Q: The target is the Sporulation initiation factor Spo0A C-terminal domain-containing protein from Clostridia.

Target sequence: MLHKPVFDSSEIHTLLTLLGADLHYIGYRYTEYALLLMKEDEECIHSVTKCLYPEIAKQYQTSCNSVERNIRTLSQVAWRSEPRLLQKLAGHRLDRRPTSSQFLAILFAYLSSSGNLKI

Starting antibody Fv, each chain numbered sequentially: VH: EVQLVQSGAEVKKPGESLKISCKGSGYSFADSYVGWVRQMPGKGLEWMGDILSALNLVTYSEKFKVQVTISADKSISTAYLQWSSLKASDTAMYYCARIGKQDPSSSVGSFDYWGQGTLVTVSS VL: DIVMTQTPLSLSVTPGQPASISCRSSQSVSDDVGPGALHWYLQKPGQSPQLLIYKQSNRFSGVPDRFSGSGSGTDFTLKISRVEAEDVGVYYCSQLYSIPYTFGQGTKVEIK

Predicted complex (target, then binder):
Amino acid sequence: MLHKPVFDSSEIHTLLTLLGADLHYIGYRYTEYALLLMKEDEECIHSVTKCLYPEIAKQYQTSCNSVERNIRTLSQVAWRSEPRLLQKLAGHRLDRRPTSSQFLAILFAYLSSSGNLKI
Amino acid sequence: EVQLVQSGAEVKKPGESLKISCKGSGYSFADSYVGWVRQMPGKGLEWMGDILSALNLVTYSEKFKVQVTISADKSISTAYLQWSSLKASDTAMYYCARIGKQDPSSSVGSFDYWGQGTLVTVSS
Amino acid sequence: DIVMTQTPLSLSVTPGQPASISCRSSQSVSDDVGPGALHWYLQKPGQSPQLLIYKQSNRFSGVPDRFSGSGSGTDFTLKISRVEAEDVGVYYCSQLYSIPYTFGQGTKVEIK
Repeated sequence: MLHKPVFDSSEIHTLLTLLGADLHYIGYRYTEYALLLMKEDEECIHSVTKCLYPEIAKQYQTSCNSVERNIRTLSQVAWRSEPRLLQKLAGHRLDRRPTSSQFLAILFAYLSSSGNLKI
Repeated sequence: EVQLVQSGAEVKKPGESLKISCKGSGYSFADSYVGWVRQMPGKGLEWMGDILSALNLVTYSEKFKVQVTISADKSISTAYLQWSSLKASDTAMYYCARIGKQDPSSSVGSFDYWGQGTLVTVSS
Repeated sequence: DIVMTQTPLSLSVTPGQPASISCRSSQSVSDDVGPGALHWYLQKPGQSPQLLIYKQSNRFSGVPDRFSGSGSGTDFTLKISRVEAEDVGVYYCSQLYSIPYTFGQGTKVEIK
């Protein structure tokens, strides 16, 4: 049978909080929703500009550029506050701040592997 | 008051397994890294790896990655270092230490509080 | 790996005299990821290491003001303005800037 990630919003919130993010960043909710979309739809993992950002923009009644910008701001917060944690989550050295899409990929990969302890 | 208390000294033979512990108190254990540091007899300090138990996130030094397992049980605020098969060359003092930030604006931490050490002696 | 090189490796000091220990990193331990990650520890005989100086120049809680740290880039110095008997032990620098985290070889300080 297919092995799907089983993480939920609680695990996303723990991760974002440890990275120095909180709910006053608009990108917090966009990142949460992005990760939940990626969990349910493999196409959104592969096509950020065609799947992920448009769906978030639709959900929050905004533009794709605004979605990307706010997730980028969150990646900047994480990079400034917890660059060591980001590198550990990535599993390799990061010489520069990840792009918004790289940031989401790093978080999704971690959350997917940590959920392997479920059913 | 931040405190790290390690399990007692061990005398083992080559090939035996071993798991030593480090219990933290006086701080939010799960939200801080616990690092393991080896000191071979008469030698300096070597970082072996660390764990952030809130995320079950373990990082290893490449030197030790195959030789030891780092784990934690955050429900009892305890980190572990374990070997599946000890070698005589594993004879050393093993410290746990918290990697903590001294001010909230810092992006890096330091080994600010240390356990008392666990002496492991492996002899045939 | 960032190599941390301490000099001298051994230092014998008359009580009340100053002492100075150098630590050199093989590459900068400071860039746009944040402030420097160079720290100093003392391991007294028979004891665990203890933090003295964090981020090059900040004294940890309870550390006497005769200890001071300085430096940037790749060159760092720990100074003890007046060595006391209780300062005997091995001093280590470390970088927690880049994995693997590394220590200097240690500098043994003795009273003569």

A: All structures and changes in binding described here are computed predictions, not measurements.

Q: What does heavy-chain Y33L do?

A: Y33, in CDR-H1, rests against the target's K88. With leucine there, the mutant comes out about level in the prediction, and the starting design remains the reference. Leucine still reaches K88, which may be why the ring is dispensable here, although contacts lapse between heavy-chain L55 and target L85 and between light-chain I99 and target K88.

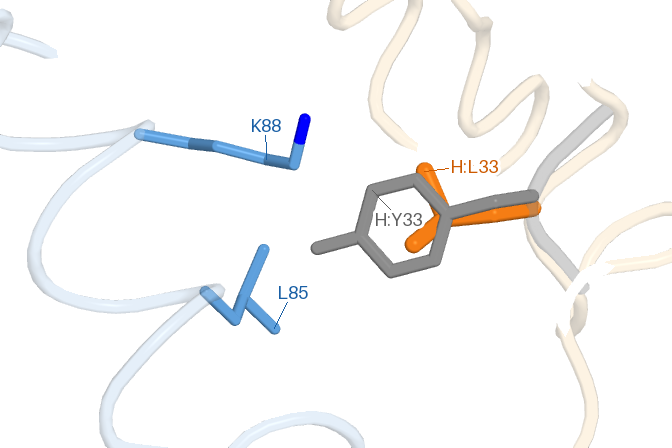
Heavy-chain Y33L beside target L85 and K88, with the old side chain in gray, the new one in orange and the target's residues in blue. The close-ups each come from a single predicted structure, whose polar contacts are dashed; some don't hold up in repeat predictions, and the text doesn't count them.

Q: And heavy-chain S107L?

A: This CDR-H3 serine lies against target P83. The mutant is a far poorer predicted binder. It cannot be placed reliably on the target, so its contacts are unknown, but the site may be too cramped for leucine.

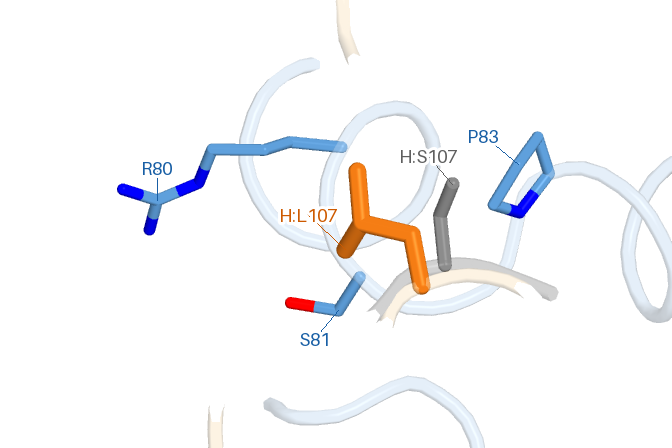
Heavy-chain S107L, laid onto the reference pose, with target R80, S81 and P83.

Q: What about light-chain L96K?

A: L96, in CDR-L3, hydrogen-bonds through its backbone to target R84. Lysine puts the design far behind in the prediction, with no dependable binding arrangement. Any such backbone bond could in principle survive the replacement, so the trouble may be a positive charge near the arginine, or the loss of a leucine that supports the loop.

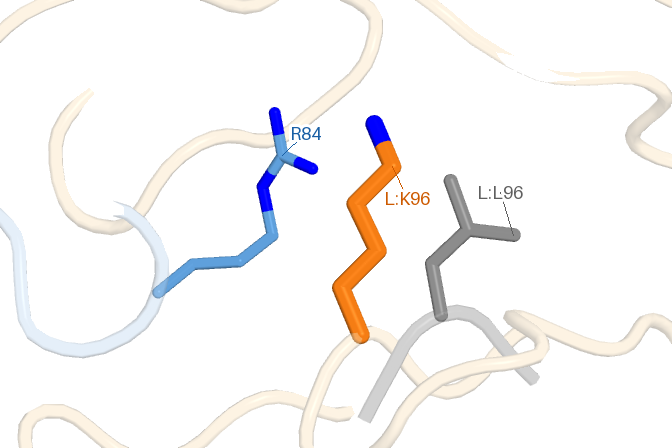
Light-chain L96K with target R84.

Q: How does heavy-chain G109Y fare?

A: G109, in CDR-H3, has no consistent contact with the target. This mutant comes out far ahead in the prediction and becomes the reference. The tyrosine lies against target E82 and hydrogen-bonds to it. It probably helps by carrying a hydrogen-bond donor across a gap that glycine cannot span.

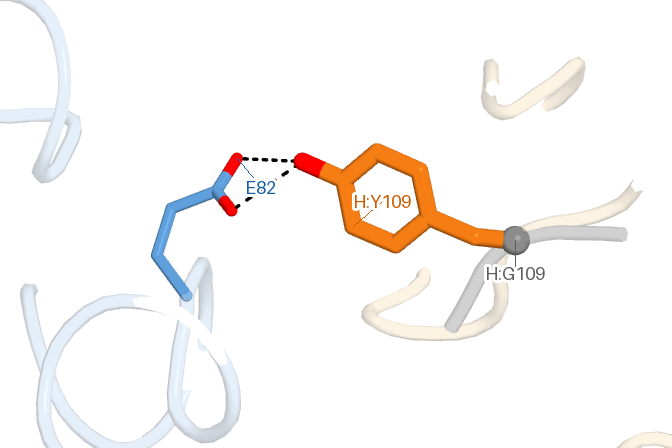
Heavy-chain G109Y with target E82.

Q: With that tyrosine in place, what does heavy-chain S106L do?

A: S106, also in CDR-H3, only grazes target S81. The replacement gives a poorer predicted binder and is dropped. Leucine finds no lasting partner, although heavy-chain Y109 gains contact with target R84. A greasy side chain left facing water could account for the cost.

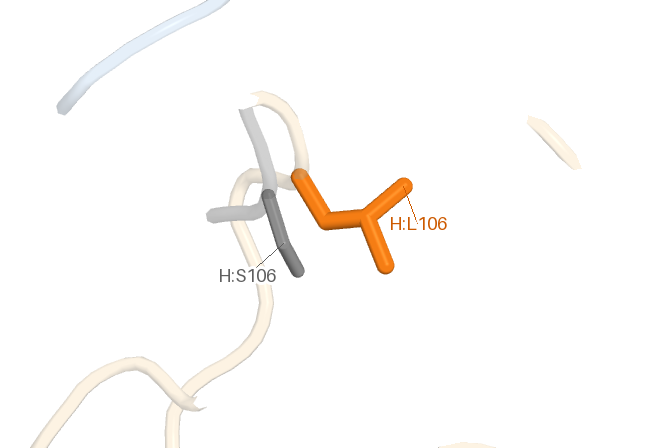
Heavy-chain S106L, with no target residue near enough to draw.

Q: What happens with heavy-chain Y109A?

A: This replaces the tyrosine that touches and hydrogen-bonds to target E82. The mutant falls behind in the prediction, so tyrosine stays. Alanine loses E82 and merely brushes target R84. Heavy-chain L55 and L57 lose their packing against target Y110 and K88, respectively, while light-chain S98 gains a hydrogen bond to target R93. A methyl group seems too short to do the tyrosine's job.

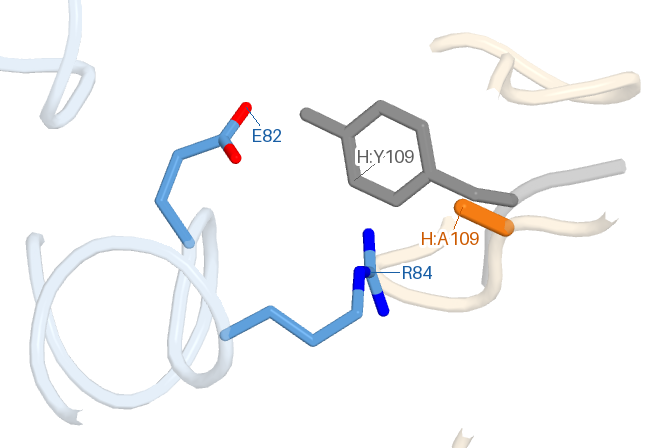
Heavy-chain Y109A with target E82 and R84.

Q: And light-chain Q56V?

A: Q56 sits in CDR-L2 and makes no regular contact with the target. The mutant is a better predicted binder and becomes the reference, retaining heavy-chain G109Y. Valine has no regular target contact either, so the contacts do not explain the gain.

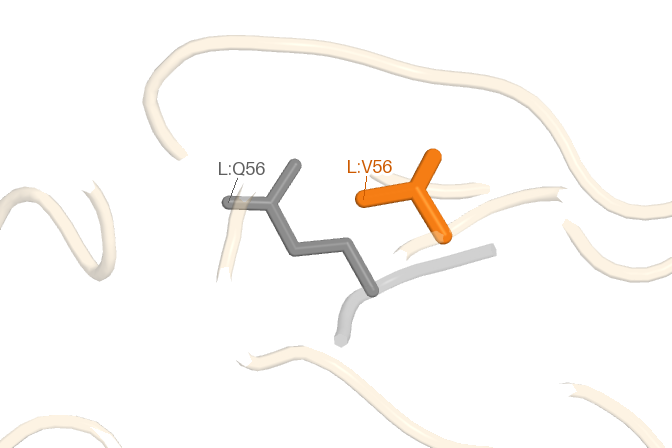
Light-chain Q56V, with no target residue close enough to show.

Q: How does heavy-chain Y109A behave on this new reference?

A: Here too the tyrosine hydrogen-bonds to target E82. Alanine again comes out behind in the prediction and is not kept. It has no stable target contact, and the antibody shifts. Heavy-chain Y33 and D50, which in this reference lie against and salt-bridge target R84 respectively, switch to target K88. Light-chain I99 also meets K88, while heavy-chain V58 loses its backbone hydrogen bond to it. This suggests that the tyrosine helps hold the overall orientation.

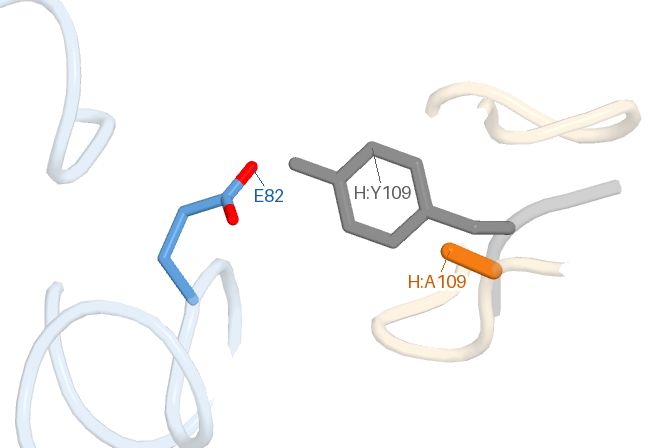
Heavy-chain Y109A with target E82.

Q: What comes of heavy-chain L55R?

A: L55, in CDR-H2, nestles among target L15, L18, L85 and Y110, with a backbone hydrogen bond to Y110. Arginine makes this a much poorer predicted binder, and no trustworthy pose emerges. The likely reason is that this hydrophobic patch on the target's helices offers little to compensate for burying a charge.

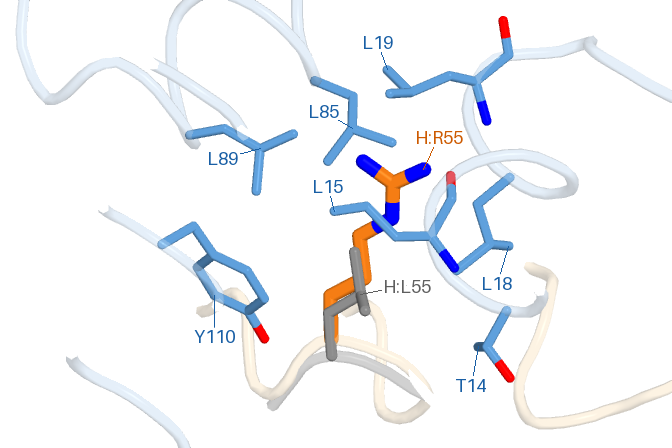
Heavy-chain L55R, laid onto the reference pose, among target residues including L15, L18, L85 and Y110.

Q: What about heavy-chain Y33V?

A: In the current reference, Y33 leans on target R84. The prediction puts the mutant behind. Valine has no persistent target contact, and the pose moves: heavy-chain D50 and T59 engage target K88, while heavy-chain V58 loses its bond to it, and heavy-chain T59 and light-chain I99 let go of target R84. Since leucine is tolerated in the starting design, valine may simply be too short, though the two references differ.

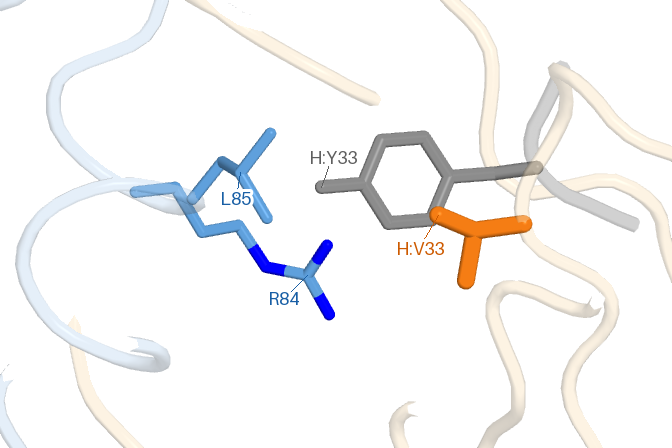
Heavy-chain Y33V with target R84 and L85.

Q: And heavy-chain K101H?

A: K101, in CDR-H3, forms a salt bridge with target E82 and a hydrogen bond to the backbone of target S81. This mutant lands far behind in the prediction. Histidine hydrogen-bonds to E82, and heavy-chain Y109 picks up target R84, but the salt bridge and the S81 bond are gone. Shorter and mostly uncharged, histidine probably cannot serve both partners as lysine does.

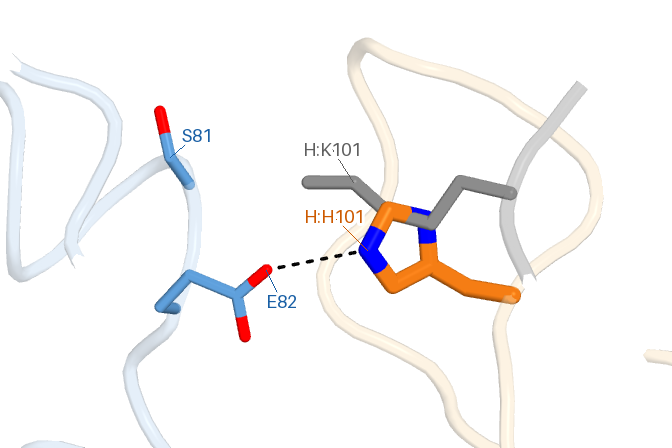
Heavy-chain K101H with target S81 and E82.

Q: How does heavy-chain S106N compare?

A: The serine still just skims target S81. With asparagine, the design is a poorer predicted binder, so the reference stands. The faint S81 contact persists, but heavy-chain Y33, D50 and T59 all lose their hold on target R84. As both leucine and asparagine are unfavorable, small size may matter more than polarity here, perhaps through the shape of the loop.

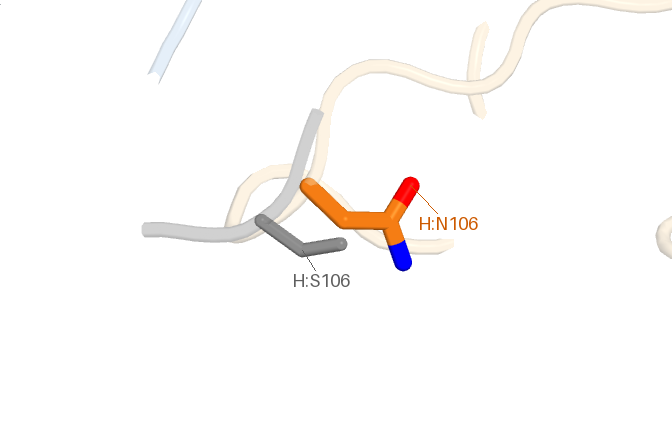
Heavy-chain S106N, with no target residue within drawing range.

Q: What does heavy-chain D31S do?

A: D31, in CDR-H1, sits against target L18. The mutant comes out ahead in the prediction and takes over as the reference. Serine hardly reaches L18, so the benefit plausibly comes from removing a negative charge from beside a hydrophobic side chain.

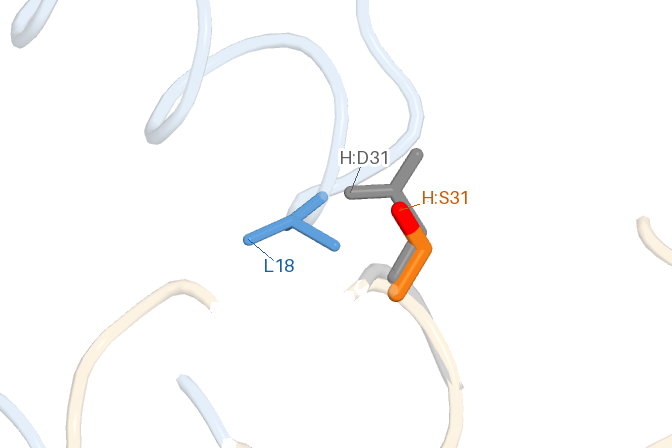
Heavy-chain D31S with target L18.

Q: And heavy-chain L52F?

A: L52, in CDR-H2, contacts target L85. Phenylalanine yields a far poorer predicted binder and is not kept. The ring reaches target L18 as well as L85, and heavy-chain L57 gains target L89. However, heavy-chain T59 loses its hydrogen bond to target R84, and heavy-chain S107 parts from target S81. The extra bulk may improve local contact at the expense of the fit elsewhere.

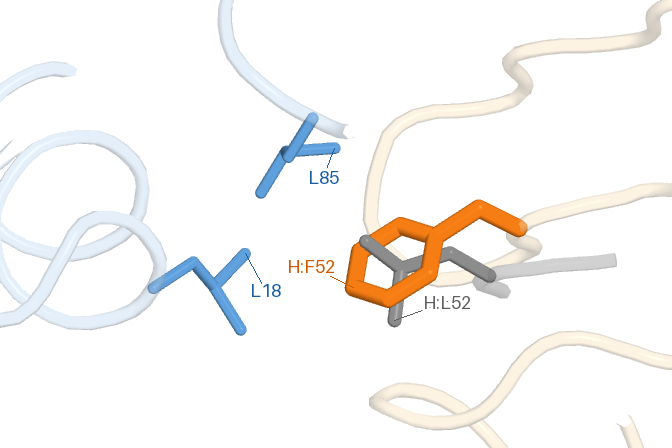
Heavy-chain L52F with target L18 and L85.

Q: Which design is best overall?

A: The one carrying heavy-chain D31S/G109Y and light-chain Q56V, a far better predicted binder than the start.

Its sequence: VH: EVQLVQSGAEVKKPGESLKISCKGSGYSFASSYVGWVRQMPGKGLEWMGDILSALNLVTYSEKFKVQVTISADKSISTAYLQWSSLKASDTAMYYCARIGKQDPSSSVYSFDYWGQGTLVTVSS VL: DIVMTQTPLSLSVTPGQPASISCRSSQSVSDDVGPGALHWYLQKPGQSPQLLIYKVSNRFSGVPDRFSGSGSGTDFTLKISRVEAEDVGVYYCSQLYSIPYTFGQGTKVEIK

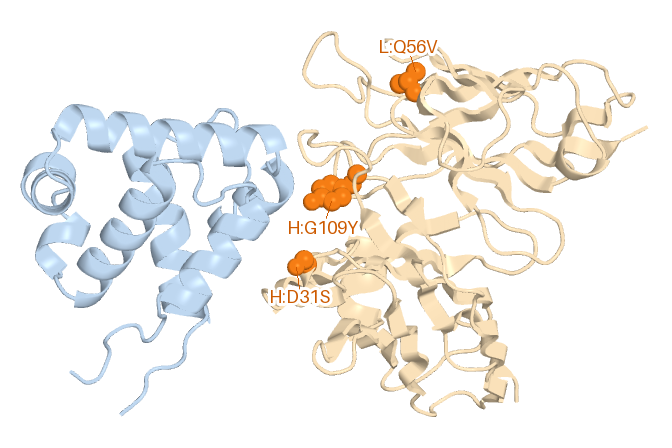
The whole final complex, with the target in pale blue, the binder in pale orange and the side chains that differ from the start as orange spheres.

Q: What does this target want from a binder?

A: The predictions favor leucine-sized hydrophobic side chains against the target's helices: heavy-chain L55 among target L15, L18, L85 and Y110, heavy-chain L52 on target L85, and heavy-chain L57 on target K88 and Y110.

Next to that patch, they favor polar partners with enough reach. Target E82 takes a long, positive lysine at heavy-chain 101 and a hydrogen-bonding tyrosine at heavy-chain 109. Target R84 is held by the acidic heavy-chain D50, by hydrogen bonds from heavy-chain T59 and light-chain Y101, and by packing from heavy-chain Y33 and light-chain I99. Among the residues compared, serine is preferred at heavy-chain 31, 106 and 107, and valine, for unclear reasons, at light-chain 56.

The predictions argue against a positive charge at heavy-chain 55 or light-chain 96, added bulk at heavy-chain 52, 106 or 107, histidine at heavy-chain 101, and small side chains at heavy-chain 33 or 109.